# Side-chain replacements in a minibinder for Ribonuclease P protein component 1

The target is Ribonuclease P protein component 1.

Target sequence: MTLTAQNLVRHELTGMEVEVVISKDPNKIGIKGVVVEESKNLLTIKTSKNETKIPKKECVFRFKLGGQKIDINGEKLVGRPEDRIKR

Starting binder: HPNFSVEEVDRILAELLARFKQGFAEATTNAEKADEAARELAEIASKARRFMAEKIESGEIKSRKQFERLVKKFVRAFEKLHDDMVEELRAAQ

Structure prediction before any mutation:
């Protein structure tokens, strides 16, 4: 899959490498790991230390896949995967 | 308003974006890629600006010291992002 904003919006995010590059809560900046679960408004990211729930709307995320990467405004990722895919 | 404002955030971000744009231009001879990087970083900066403006307007930030701490965290995040983007531009040549 080519990693683009359009593909990410319509794609299930579980299993993707992710980093929080900007957040409304500065303590969340730099959180990095793998998406292990998502809901309408949250990504659950497993880091080297723990799992943490990150509000999609409040962040810009960097996703990595196959040597590719893209920064995406988390507002574009709000919604469950099945709802985003139908858009 | 204490001795900080949204105007100060705008000035800080403008200075950062100008410096970062220069860094992109030095990293590659491909002007289109340098311009794309600058636009991408500016879009991310716009969101950080909104976050800071909301905190200032809501009264969440109560002191100059708190304001400076938050600005430092955002500046450090932008510096890291800029360094990563510069490295990508250099590697693509």
């Amino acid at each position: 899959m080519t990693l683009t904003a359009q593909n990410l919006v319509r794609h299930e995010l579980t299993g993707m490498e992710v980093e929080v590059v900007i957040s409304k809560d500065p303590n969340k900046i730099g959180i990095k790991g793998v998406v292990v679960e998502e809901s309408k408004n949250l990504l659950t990211i497993k880091t080297s230390k723990n799992e943490t729930k990150i509000p999609k709307k409040e962040c810009v995320f960097r996703f990595k896949l196959g040597g590719q990467k893209i920064d995406i405004n988390g507002e574009k990722l709000v919604g469950r995967p099945e709802d985003r895919i139908k858009r | 308003h204490p001795n900080f404002s949204v105007e100060e955030v705008d000035r800080i971000l403008a200075e950062l974006l100008a410096r970062f744009k220069q860094g992109f231009a030095e990293a590659t001879t491909n002007a289109e890629k340098a311009d794309e990087a600058a636009r991408e970083l500016a879009e991310i900066a716009s969101k950080a600006r909104r976050f800071m403006a909301e905190k200032i307007e809501s009264g969440e930030i109560k002191s100059r010291k708190q304001f400076e701490r938050l600005v430092k965290k955002f500046v450090r995040a932008f510096e890291k992002l800029h360094d990563d983007m510069v490295e990508e531009l250099r590697a693509a040549q």

All structures and outcomes here come from computed predictions, and none is measured.

## L70->R

The first design puts L70->R in the binder's third helix and is predicted to weaken binding. L70 rests against target P26, whereas the arginine version has no reliable placement on the target. A charged side chain probably suits proline's nonpolar ring less well. The starting binder remains the template, the best design so far and the basis for the next.

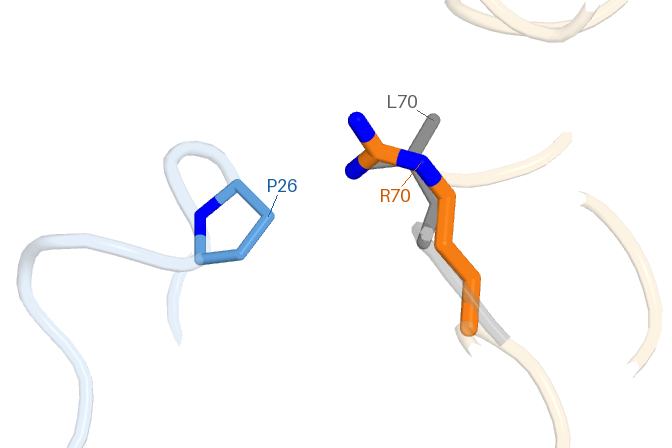
L70->R beside target P26, with the old side chain gray, the new one orange and target residues blue. Only one of the repeated predictions is pictured each time, with dashes for its possible hydrogen bonds; some don't hold up in repeat predictions, and the text doesn't count them.

## K55->P

K55->P, in helix 2, comes out behind in the prediction. K55 hydrogen-bonds to the backbone of target K24. Proline cannot donate that bond and tends to distort helices, either of which could explain why the binder's position becomes uncertain.

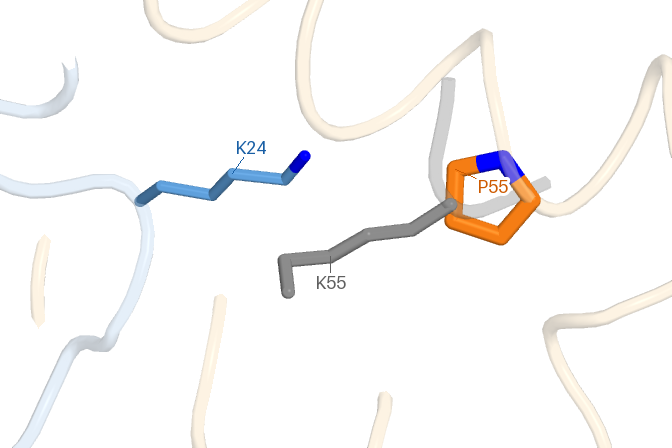
K55->P near target K24, overlaid on the template's pose.

## F74->Y

F74->Y, in helix 3, is predicted to strengthen binding greatly. Phenylalanine lies against target I22 and I29. Tyrosine keeps both contacts, adds target P26 and hydrogen-bonds to the backbone of target S23. Its hydroxyl likely supplies a polar anchor while the ring still covers the nonpolar patch. Elsewhere, binder K47 gains contact with target V60, and binder E88 loses its packing against target K69. This design becomes the template.

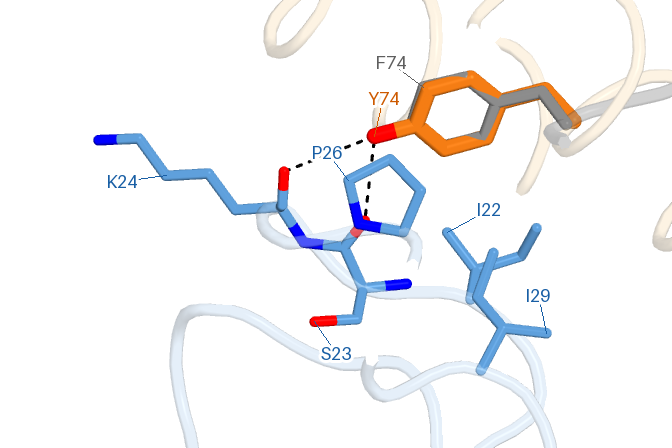
F74->Y among target I22, S23, K24, P26 and I29.

## F51->D, K55->P, L70->E and Y74->F

With F51->D and K55->P in helix 2, plus L70->E and Y74->F in helix 3, the modelled interaction gets much weaker. No convincing complex forms. The original residues cover much of the target stretch from I22 to I29, so lost packing and backbone hydrogen bonds may both contribute.

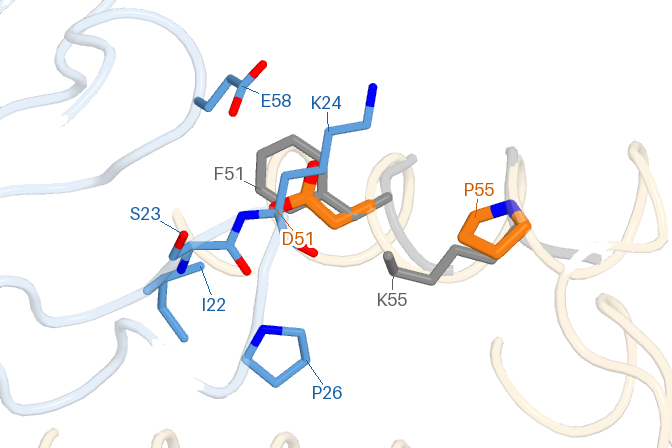
F51->D and K55->P overlaid on the template's pose, near target I22, S23, K24, P26 and E58.

## E40->D

E40->D, in helix 2, leaves predicted binding about the same. E40 sits near the like-charged target D71, while the shorter aspartate has no consistent partner. Binder F51 also loses contact with target I22. Any relief from repulsion brings no clear benefit, and the template keeps E40.

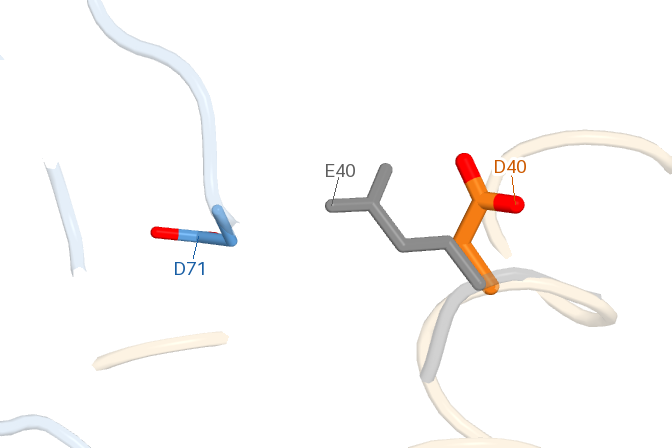
E40->D beside target D71.

## K47->I

K47->I, in helix 2, comes out far behind in the prediction. Lysine lies along target C59, V60 and N73, hydrogen-bonds to N73 and the K57 backbone, and forms a salt bridge with target E75. The isoleucine design finds no dependable pose, perhaps because this particular template relies on those polar links.

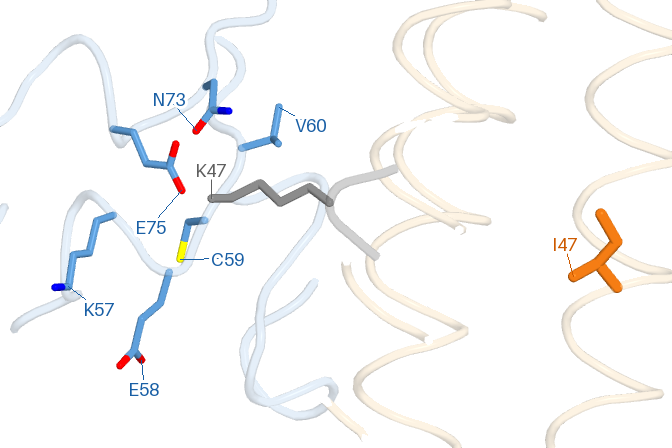
K47->I overlaid on the template's pose, near target K57, C59, V60, N73 and E75.

## K55->L and K80->R

Pairing K55->L in helix 2 with K80->R in helix 3 is predicted to weaken binding sharply. Leucine cannot make K55's hydrogen bond to target K24, and arginine keeps a positive charge where K80 already sits near target R62. The resulting complex is too uncertain to show which matters more.

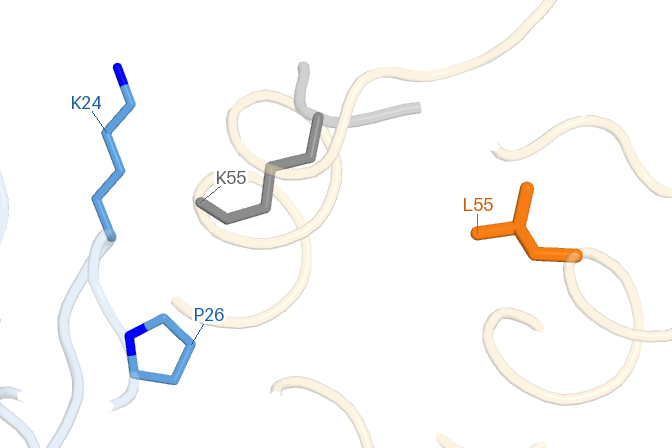
K55->L near target K24 and P26, overlaid on the template's pose.

## K47->Y and L81->F

The modelled interaction gets weaker with K47->Y in helix 2 and L81->F in helix 3. Y47 touches target I22, V60 and N73 but lacks lysine's hydrogen bonds and salt bridge. F81 keeps leucine's contact with target V21 and adds I29. Neighbours shift too: binder E40 pairs with target R62, while binder F51 leaves target E58. The new contacts apparently do not repay the losses.

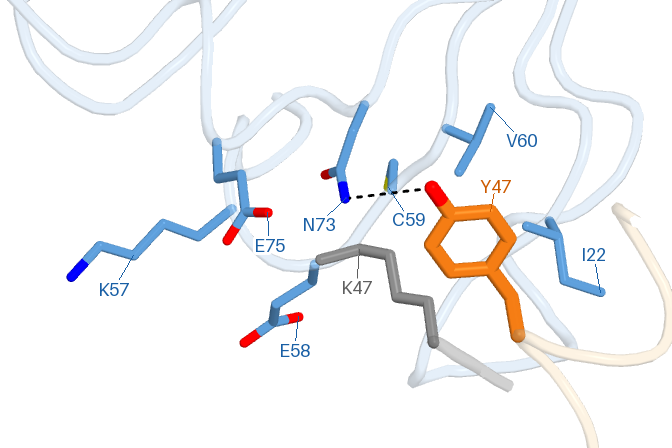
K47->Y with target I22, K57, V60, N73 and E75.

## E43->Q, K47->S, K55->E and K73->Y

This design combines E43->Q, K47->S and K55->E in helix 2 with K73->Y in helix 3, and falls far behind in the prediction. E43 only grazes target K76, but K47 and K55 bond to the target backbone, and binder K73 meets target P26 and N27. Removing all three lysines may be why no clear binding arrangement emerges.

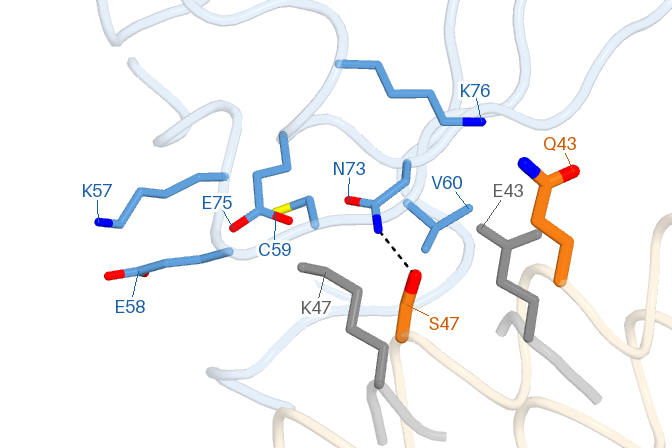
K47->S and E43->Q near target K57, V60, N73, E75 and K76.

## Q22->E, K47->R, F51->E and R90->K

Binder replacements Q22->E in helix 1, K47->R and F51->E in helix 2, and R90->K in helix 3 are together predicted to weaken binding greatly. Q22 and R90 have no regular target partners, while F51 covers target I22, S23, K24 and E58. Trading that ring for a charge, or reshaping K47's polar tip, could explain the unresolved pose.

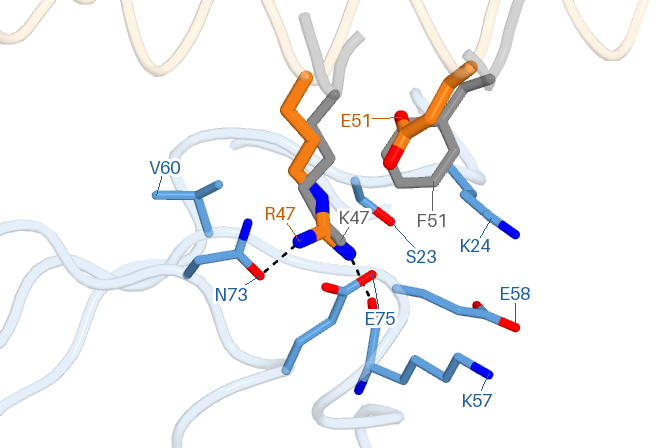
K47->R and F51->E near target S23, K24, E58, N73 and E75.

## A48->D

A48->D, in helix 2, makes the modelled interaction much weaker. Alanine only brushes target I22, yet with aspartate the binder cannot be placed reliably. The likely problem is a larger, charged group forced against a hydrophobic side chain, where it would have to shed water.

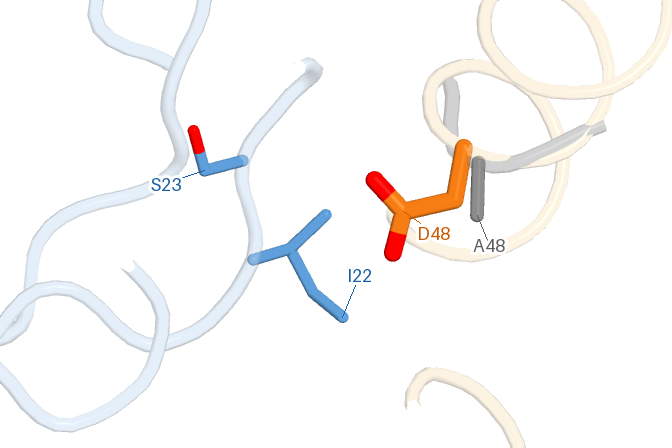
A48->D near target I22 and S23, overlaid on the template's pose.

## E40->D, F51->L, D84->M and E88->K

E40->D and F51->L in helix 2, joined by D84->M and E88->K in helix 3, come out far behind in the prediction. The design gives up F51's ring and D84's salt bridge to target R62, and puts a positive charge where E88 approaches target K69. No trustworthy pose results, and the individual effects cannot be separated.

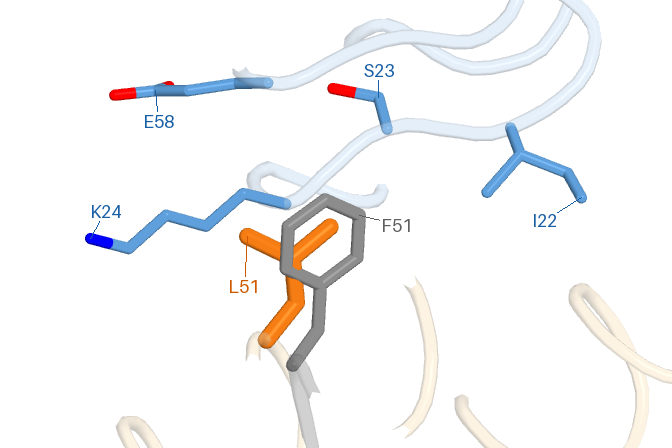
F51->L with target I22, S23, K24 and E58.

## E43->Y and F51->Y

E43->Y and F51->Y, both in helix 2, are predicted to weaken binding. Y43 trades a faint contact with target K76 for a hydrogen bond to target E75. Y51 holds target S23 and K24 but loses I22 and E58, suggesting that an added hydroxyl fits poorly here.

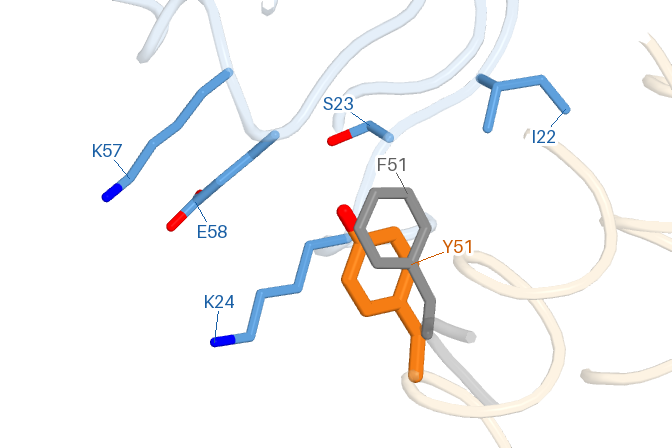
F51->Y with target I22, S23, K24 and E58.

## F51->H and F78->D

With F51->H in helix 2 and F78->D in helix 3, the modelled interaction gets weaker. Histidine hydrogen-bonds to the backbones of target K24 and E58 but loses the packing on I22 and S23. D78 scarcely reaches target I22, which F78 covers, and binder E54 loses its salt bridge to target K24. The new polar bonds seem a poor exchange for nonpolar coverage.

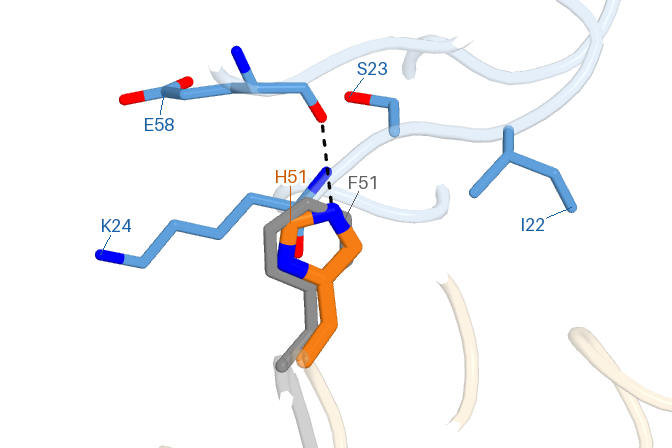
F51->H beside target I22, S23, K24 and E58.

## F78->L and E88->D

F78->L and E88->D, both in helix 3, come out ahead in the prediction. D88 forms a salt bridge with target K69, which E88 only skims. L78 largely withdraws from target I22, as does binder I44, while binder A48 settles against it. Binder K73 gains target I29, and binder E54 loses its bridge to target K24. The new charge pair and the repacking could each contribute, and both replacements enter the template.

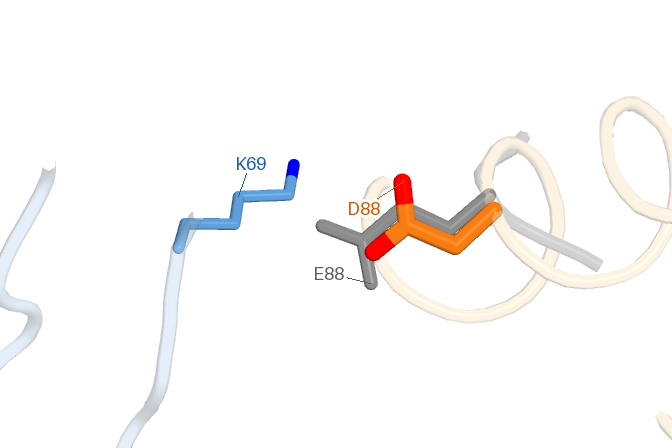
E88->D beside target K69.

## A25->S, K47->I, E54->P and K80->R

A25->S in helix 1, K47->I and E54->P in helix 2, and K80->R in helix 3 are together predicted to strengthen binding. I47 keeps the packing against target V60 and N73 but drops lysine's polar links. Binder position 25 has no steady target contact either way, and P54 loses a marginal one with target K24. R80 exchanges a salt bridge to target E19 for a light touch on I29.

Elsewhere, binder I44 regains target I22 and binder K73 bonds to target N27 again, while binder R50 loses its bridge to target E75. The contacts do not readily explain the gain, given how poorly K47->I fares alone on the earlier template. All four replacements are carried forward.

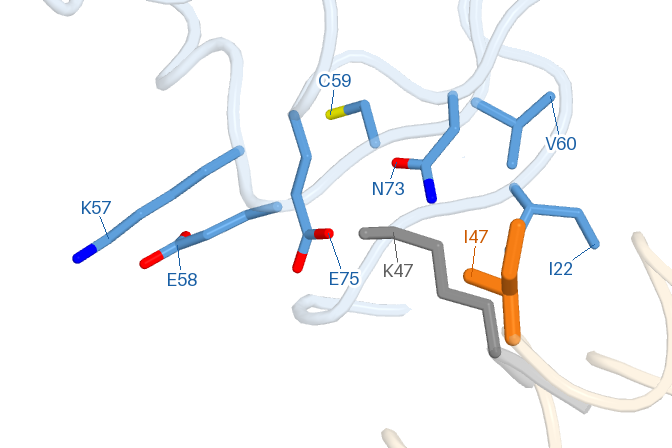
K47->I among target K57, C59, V60, N73 and E75.

## F51->T

F51->T, in helix 2, leaves the design far behind in the prediction, with no well-defined complex. Threonine is probably too small to span target I22, S23, K24 and E58 as the phenyl ring does.

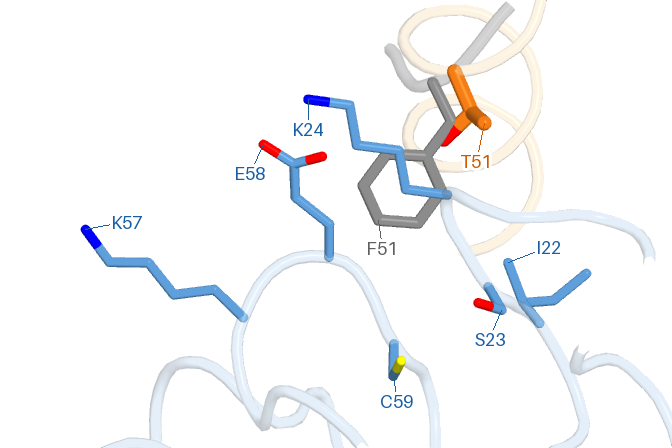
F51->T near target I22, S23, K24 and E58.

## What the predictions favor

The best design carries A25->S, K47->I, E54->P, F74->Y, F78->L, K80->R and E88->D, and comes out far ahead of the starting binder in the prediction.

Final sequence: HPNFSVEEVDRILAELLARFKQGFSEATTNAEKADEAARELAEIASIARRFMAPKIESGEIKSRKQFERLVKKYVRALERLHDDMVEDLRAAQ

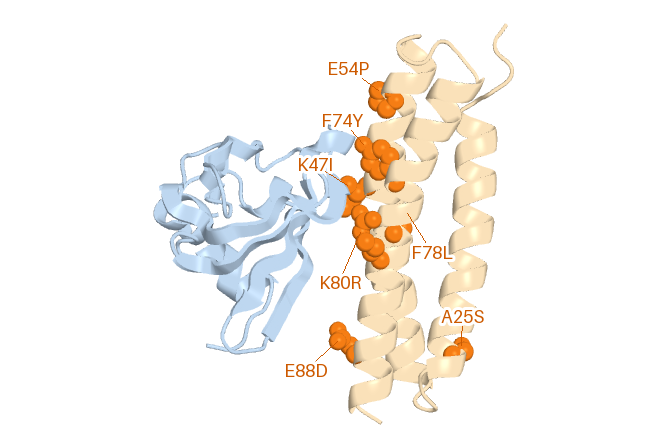
The final complex, with the target pale blue, the binder pale orange and side chains that differ from the start as orange spheres.

The predictions favor a binder whose second and third helices cover the target surface around I22 with two aromatic rings. Tyrosine at binder position 74 combines packing with hydrogen bonds to the target backbone at S23 and K24, and is the only gain traced to a single replacement. Position 51 does best with phenylalanine. Designs with other rings there lose less than those with none, though only threonine is tested alone.

Around these rings, nonpolar binder residues I44, A48, A77 and L81 meet target V21, I22 and I29. Polar links complete the modelled interface: binder K55 and K73 bond to target K24 and N27, and binder D84 and D88 pair with target R62 and K69. Position 47 depends on context, with isoleucine coming out ahead only alongside other replacements.

The predictions disfavor aspartate at binder position 48, arginine at 70, proline at 55 and loss of the ring at 51.